Designing a minibinder for an SV2A/B/C luminal domain-containing protein

The target was an SV2A/B/C luminal domain-containing protein from Planctomycetota, or possibly one domain of it: MKTEKNQKKTIYIRDTLSDMALAGEDFSGKRLIESHIQSVRFEEGRFRYLRAQDSKFQNVSFDHALCEGGFYLDCKWEKVMIQDALFTSNHFSGCTIAKTTAKLSSFGFSTFHKCQLRGSSFSEVAFSGSFWHDCLFEREDYFFVRFPFSTFIDTRFVECRLQKAIFRAAIFIRCSFEKCTLDEAVFHKAHFVDTKWVDTDINQAANRDEVRYD

The starting design was a 63-residue helical minibinder: MPKELRITLERKLENLQDADSDDDREEVKEVLREFIRKNAEYRDEIEKIFKKYGLDGVFEELS

The predicted pose of the binder on its target:
């Protein structure tokens, strides 16, 4: 198992990192272009200002990682494992996040544009102040996932389980919830603008006080 | 600026005025700080909207 290598390389182009334990490594400021990260553990790693494009992360662990200010363009995440990690102020554009598990983690102030999240399981994850444009959540299984003060535009939730999800003061513009379960979800002070509910009963929510509909 | 951004901004300014706690107030301020930074091309219009809500002092603090 390769570990503790000098990380002098700053740009990875059409490269593959496979079957590695890179615990405690600092990938801050590095660039990944058309690269594959497979079966790699980045526990306690630092990934501030990572720039990734056209790259795939498969069977990767970010447990206890610090991932501030990253930029991910047209990347694929599959079977990524995230626990006790900070992904604050990241930008994801054109990305697919599939079959990923996340727990006790934060994506505060992160932005997502044209992203697809599918078949993932999140528990006690915060997306405080996050921004979502033209995204799709499909068959996501959330428990106590929080989106306070978040904004969703042209975004769809399809067949999602949003148990005890928190959307306090969130704004939804031209969004839809289709075949979702909302048991004990919170929409206190949420604002829905031109948003559709299809086979989804918002009355299942625990708190809809001060909700605004336009 | 785009209508969606205006709706977002005005709603967050209302949330700041109606904040239920100091924690909520500080969280909304951080959201607004990021909004200003990410939408710097509309800075003059954003400042004008803050003034409309009587929050020009807050705009100076956050920008």
């Amino acid at each position: 198992m390769k570990t503790e290598k000098n990380q002098k390389k700053t740009i990875y182009i059409r490269d593959t990192l496979s079957d590695m334990a890179l615990a405690g490594e600092d990938f801050s400021g590095k660039r990944l272009i058309e690269s594959h990260i497979q079966s790699v553990r980045f526990e306690e790693g630092r990934f501030r200002y990572l720039r990734a494009q056209d790259s795939k992360f498969q069977n990767v662990s970010f447990d206890h990682a610090l991932c501030e200010g990253g930029f991910y363009l047209d990347c694929k995440w599959e079977k990524v494992m995230i626990q006790d990690a900070l992904f604050t102020s990241n930008h994801f554009s054109g990305c697919t996040i599939a079959k990923t598990t996340a727990k006790l983690s934060s994506f505060g102030f992160s932005t997502f544009h044209k992203c697809q999240l599918r078949g993932s399981s999140f528990s006690e994850v915060a997306f405080s102040g996050s921004f979502w444009h033209d995204c799709l959540f499909e068959r996501e299984d959330y428990f106590f996932v929080r989106f306070p003060f978040s904004t969703f535009i042209d975004t769809r939730f399809v067949e999602c389980r949003l148990q005890k999800a928190i959307f306090r003061a969130a704004i939804f513009i031209r969004c839809s919830f289709e075949k979702c379960t909302l048991d004990e979800a919170v929409f206190h002070k949420a604002h829905f603008v031109d948003t559709k509910w299809v086979d989804t009963d918002i009355n299942q929510a625990a708190n809809r006080d001060e909700v605004r509909y336009d | 600026m785009p209508k969606e951004l205006r709706i977002t901004l005005e709603r967050k300014l209302e949330n700041l005025q109606d904040a239920d706690s100091d924690d909520d107030r500080e969280e909304v301020k951080e959201v607004l700080r990021e909004f200003i930074r990410k939408n710097a091309e509309y800075r003059d219009e954003i400042e004008k909207i803050f003034k409309k809500y009587g929050l020009d002092g807050v705009f100076e603090e956050l920008s």

All structures and binding outcomes described here were computed rather than measured.

The site lay across the target's strands and adjoining loops. The strands presented a largely nonpolar surface of T151, I153, I171 and I173, with H191 alongside. The loops supplied two aromatic rings, F109 and F149, while R168, R174, K189 and R212 brought positive charge to the site. The binder's first helix rested mainly on the strands, and its second on the two rings. In each round, a script made one or two substitutions in the running best, and the result was compared with that design.

1. T8L replaced a first-helix threonine that packed against target T151 and I171. The predicted effect was strongly negative, and the starting design remained the running best. The variant could not be placed on the target with confidence, so its contacts were unknown. Leucine reaches farther than threonine and may have been too large for the space between helix and strands.

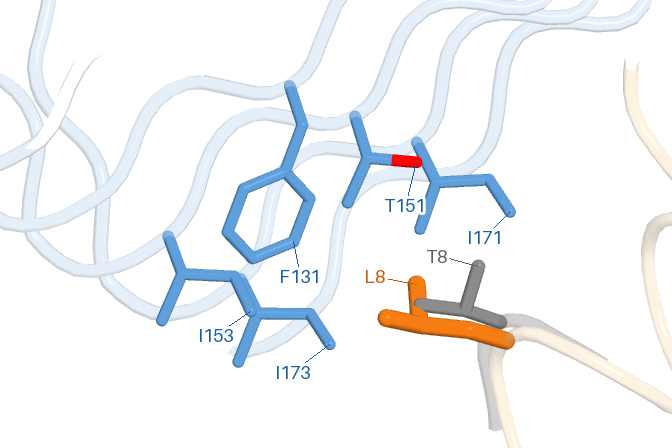
T8L near target T151 and I171, with the old side chain in gray, the new one in orange and target residues in blue. Dashes in these pictures mark polar contacts in a single prediction; the description keeps to bonds found in a majority of the models.

2. E34N changed a second-helix glutamate that lay against target F109. The predicted effect was positive, and N34 was carried forward. The asparagine only grazed the ring. Elsewhere, binder K12 gained a hydrogen bond to the backbone of target F149 and binder V31 met target G129, although binder D20 lost its salt bridge to target R168. A shorter, neutral side chain beside the ring may have let the helix settle more comfortably.

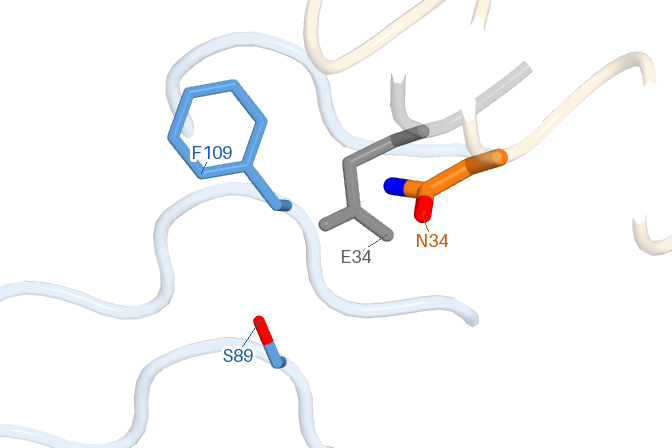
E34N beside target S89 and F109.

3. I7S and R11D altered the first helix together. I7 had packed against target I173 and V193, while R11 had lain on target I171 and H191 and hydrogen-bonded to the backbone of K189, close to the like charge of R212. The pair had a strongly negative predicted effect and was discarded. No reliable bound arrangement emerged. Two short polar residues probably left the nonpolar strands poorly covered, though their separate shares of the loss were unknown.

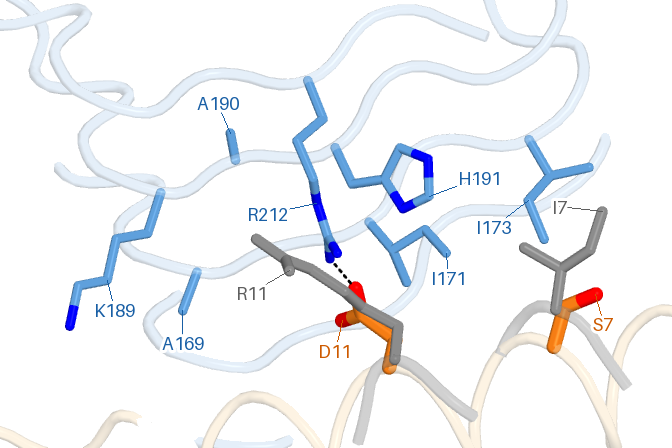
I7S and R11D among target I171, I173, K189, H191 and R212.

4. I7F put an aromatic ring in place of the isoleucine that touched target I173 and V193. Here the predicted effect was negative, so I7 stayed. The phenylalanine kept both partners and also reached target I171 and H191, but binder R11 lost its hydrogen bond to the backbone of target K189. The ring may have intruded on the surface used by the arginine, gaining contacts at its neighbor's expense.

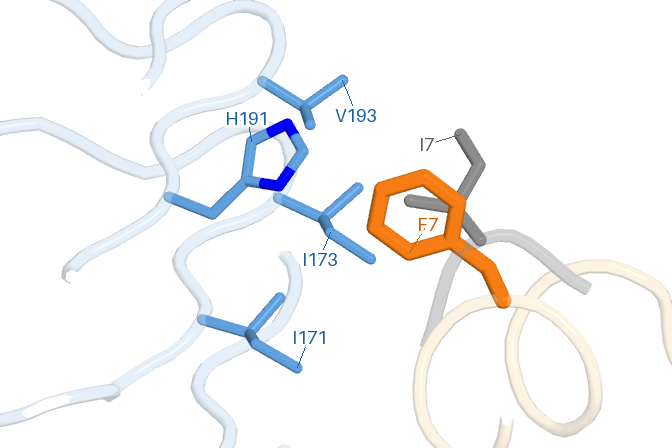
I7F against target I171, I173, H191 and V193.

5. E4D and V28I made a conservative change in each interface helix. E4 had packed against target I153 and I173 and formed a salt bridge with R174, and V28 had touched target F149. With a positive predicted effect, this variant became the running best. Both new residues kept those partners, while binder K12 gained contact with target I171 and binder I7 lost target V193. A shorter acid might hold the salt bridge with less loss of freedom, and isoleucine might cover the ring better, but neither was tested alone.

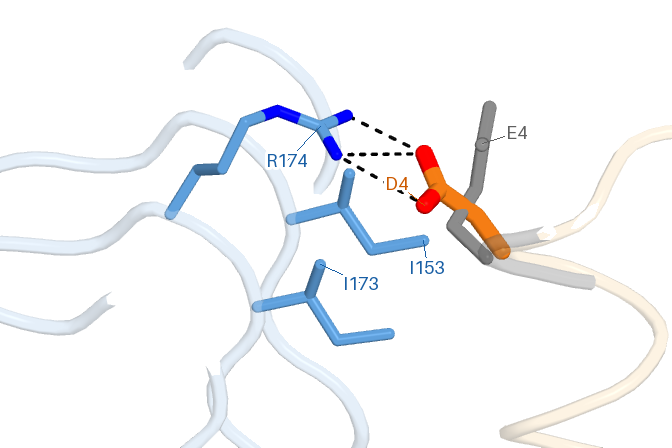
E4D beside target I153, I173 and R174.

6. R11T and E30W replaced the arginine that touched target I171 and the K189 backbone, and a second-helix glutamate that rested on target F109. The predicted effect was strongly negative, and neither was kept. T11 still touched I171 and hydrogen-bonded to target H191, but the bond from this position to K189 was gone. W30 stayed on F109. Binder D18 acquired bonds to target K189 while approaching the like charge of target E210. The lost reach of arginine, the bulk of tryptophan, or both could have been responsible.

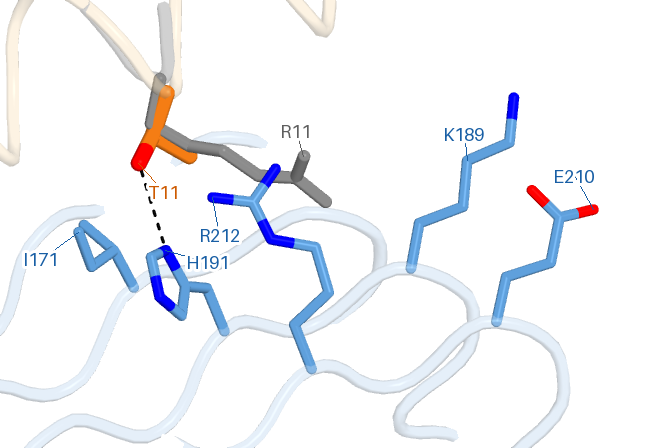
R11T among target I171, K189, H191, E210 and R212.

7. D20P changed an aspartate in the loop between the first two helices, where it formed a salt bridge with target K189. The substitution was rejected after a strongly negative predicted effect. Proline made only glancing contact with K189, and binder D24 and E27 lost their packing against target F149 and F109, respectively. Besides removing a charge, proline restricts the backbone, and it may have shifted how the loop presented the second helix.

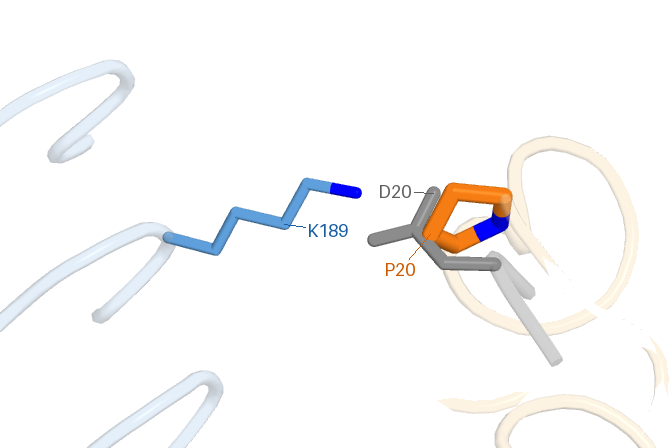
D20P beside target K189.

8. K12W replaced the first-helix lysine that hydrogen-bonded to the backbone of target F149 and lay against I171. Its predicted effect was strongly negative, leaving the running best unchanged. Tryptophan touched target F149, S150 and I171 and hydrogen-bonded to T151, yet binder V31 lost contact with target G129. The large ring may have propped the second helix away from the target despite its own extensive contacts.

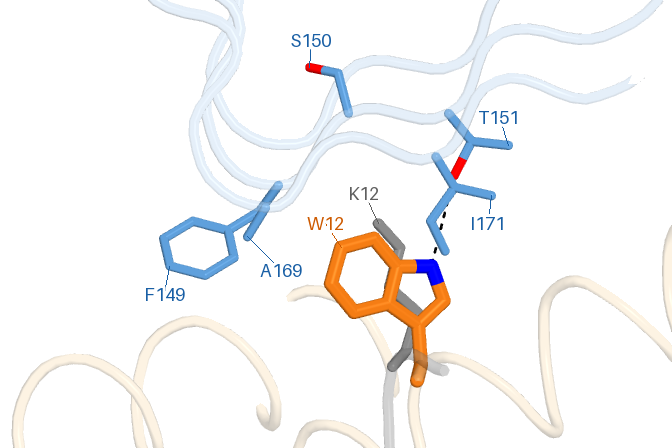
K12W among target F149, S150, T151 and I171.

9. E30D shortened the acidic side chain lying on target F109 by one methylene group. The predicted effect was negative, and E30 was retained. D30 still touched the ring, but binder E27 lost F109, binder V31 lost target G129, and binder K12 lost target I171 while gaining a hydrogen bond to T151. Aspartate offers less nonpolar surface than glutamate, which probably made it a poorer partner for an aromatic ring.

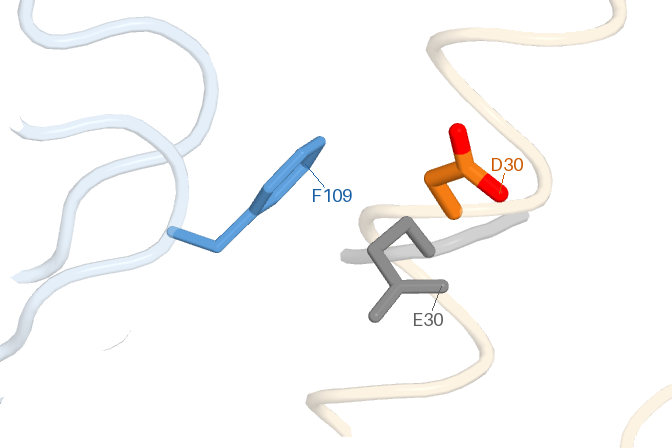
E30D against target F109.

10. E30D was tried again, now with K38S, which replaced a second-helix lysine that just brushed target F131. Together they had a negative predicted effect and were dropped. S38 made no lasting target contact, D30 remained on target F109, and the same packing was lost as in the previous round. The shortened acid seemed sufficient to account for the result, with no sign that serine compensated.

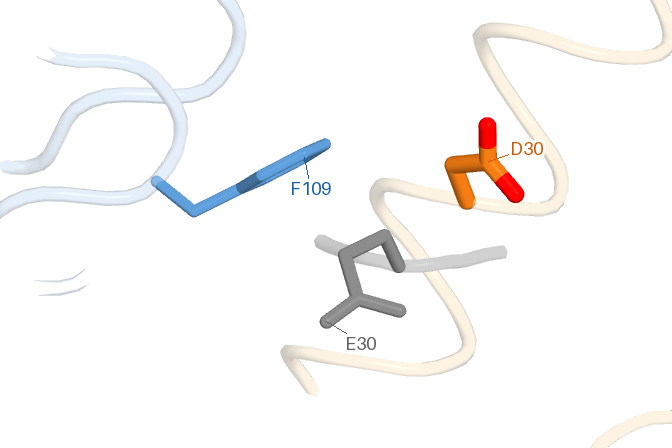
E30D, in the variant also carrying K38S, beside target F109.

11. K12H exchanged the lysine at target I171 and the F149 backbone for a compact polar ring. The predicted effect was positive, and H12 entered the running best. Histidine gave up both earlier contacts and hydrogen-bonded to target T151. Because tryptophan had also made that bond, the advantage probably lay in making it with less bulk. Binder D20 also lost its salt bridge to target K189, suggesting that the cost of D20P had involved more than that ion pair.

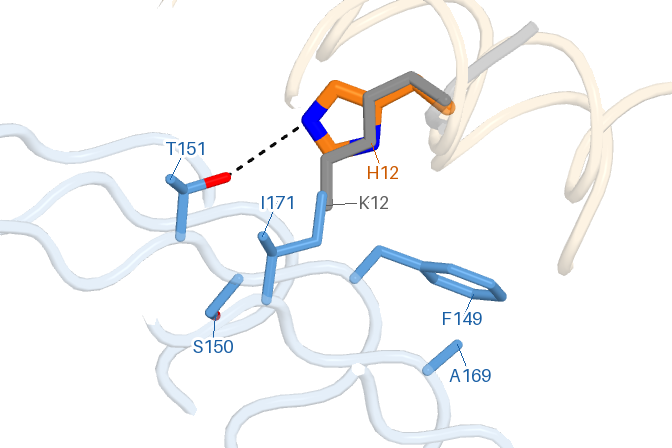
K12H near target F149, T151 and I171.

12. T8V and H12W changed two residues a helical turn apart, the first packed against target T151 and the second hydrogen-bonded to it. The combined predicted effect was strongly negative, so the running best stood. V8 retained T151, and W12 kept the hydrogen bond while adding target F149 and I171. Binder E27 lost target F109, and binder V31 lost target G129, as it had with K12W. That recurrence pointed toward the tryptophan as the likely cause.

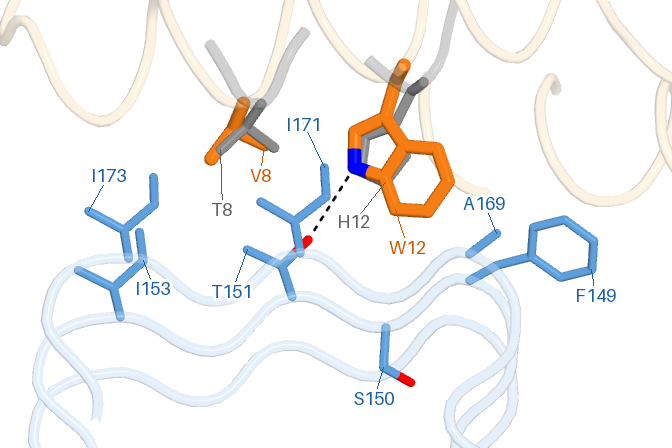
T8V and H12W among target F149, T151, I153 and I171.

13. T8V was next paired with K48E. T8 had rested on target T151, whereas K48, in the third helix, had no persistent contact with the target. This time the predicted effect was positive, and both substitutions were carried forward. V8 packed against target T151 and I171, and binder H12 also reached I171. Valine has nearly the shape of threonine, with a methyl in place of the hydroxyl, so it plausibly suited the nonpolar strands without the crowding suspected for leucine. E48 stayed off the interface, but an effect through overall charge or helix stability could not be excluded.

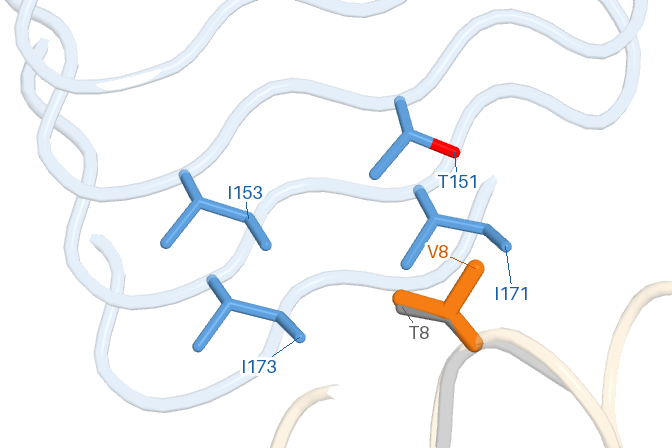
T8V over target T151, I153, I171 and I173.

14. V8P placed proline in the first helix, where valine had touched target T151 and I171. The predicted effect was negative, and valine stayed. P8 kept only T151, while binder H12 lost target I171 and binder D4 moved from target I173 to I153. Proline lacks the backbone amide hydrogen used in helical bonding, and it may have distorted this stretch as well as covering less of the strands.

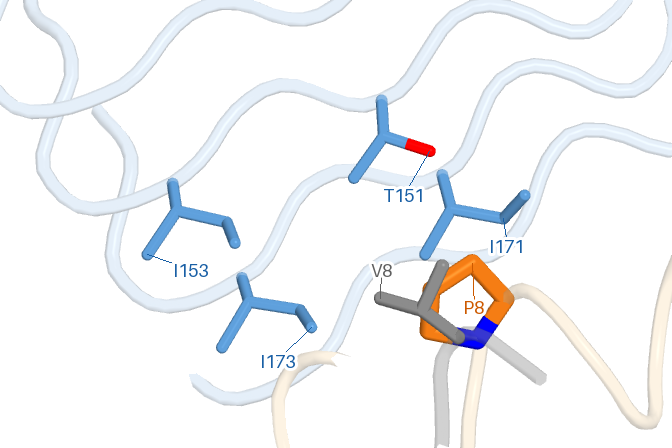
V8P over target T151, I153, I171 and I173.

15. R11I and N15T introduced two beta-branched residues into the first helix. R11 had packed against target I171 and H191 and bonded to the K189 backbone, while N15 had only skimmed target F149 and A169. A negative predicted effect ruled the pair out. I11 preserved the packing and removed the like charge near target R212, but lost the hydrogen bond, and T15 remained marginal. Binder E27 and V31 also lost target F109 and G129, respectively. The missing bond may have mattered, as may the weak helix preference of threonine.

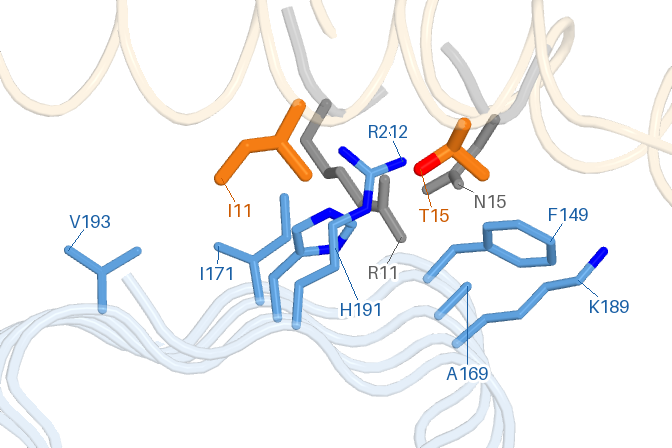
R11I and N15T among target F149, A169, I171, K189, H191 and R212.

16. E30I made the residue lying on target F109 fully nonpolar. The predicted effect was about neutral, and the running best kept E30. Isoleucine packed against the same ring, with no contact changes elsewhere. Taken with E30D, this suggested that the position needed enough hydrocarbon to meet F109 and depended little on negative charge.

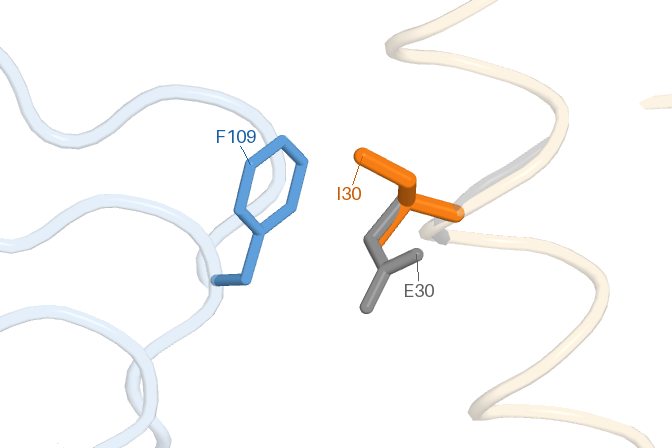
E30I against target F109.

The best design overall came from round 13 and carried E4D, T8V, K12H, V28I, E34N and K48E. It was predicted to be far better than the start, with a confidently modelled interface. Its sequence was: MPKDLRIVLERHLENLQDADSDDDREEIKEVLRNFIRKNAEYRDEIEEIFKKYGLDGVFEELS

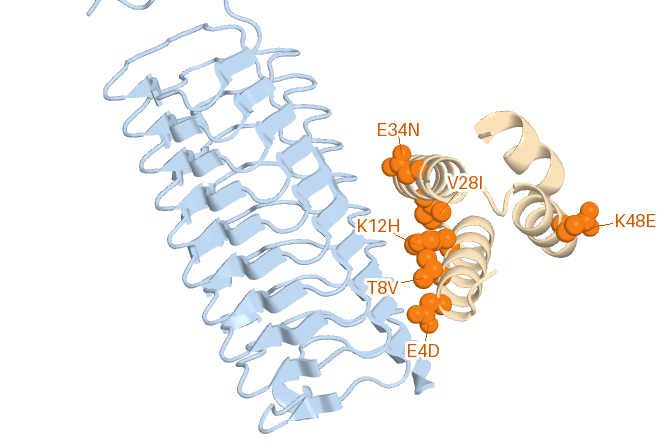
The final complex, with the target in pale blue, the binder in pale orange and the side chains that differ from the start as orange spheres.

On the target's strands, the predictions favored closely fitted side chains from the binder's first helix: isoleucine at 7 against target I173, a small branched residue such as valine at 8 against T151 and I171, and histidine at 12 to hydrogen-bond with T151. They also favored keeping arginine at 11, where it lay along target I171 and H191 and reached the K189 backbone, although it was never replaced on its own. Acidic residues at binder positions 4, 14 and 24 complemented target R174, R212 and R168, respectively.

On the target's loops, the favored design covered F149 with binder D24, E27 and I28, and F109 with binder E27, E30 and V31, the last also meeting target G129. Glutamate or isoleucine suited position 30 better than aspartate, and asparagine was preferred to glutamate at 34. The predictions argued against leucine at 8, phenylalanine at 7, tryptophan at 12, short polar residues at 7 and 11 together, and proline at 8 or 20. Overall, they favored side chains that let both helices stay seated over larger ones that added contacts at a single position.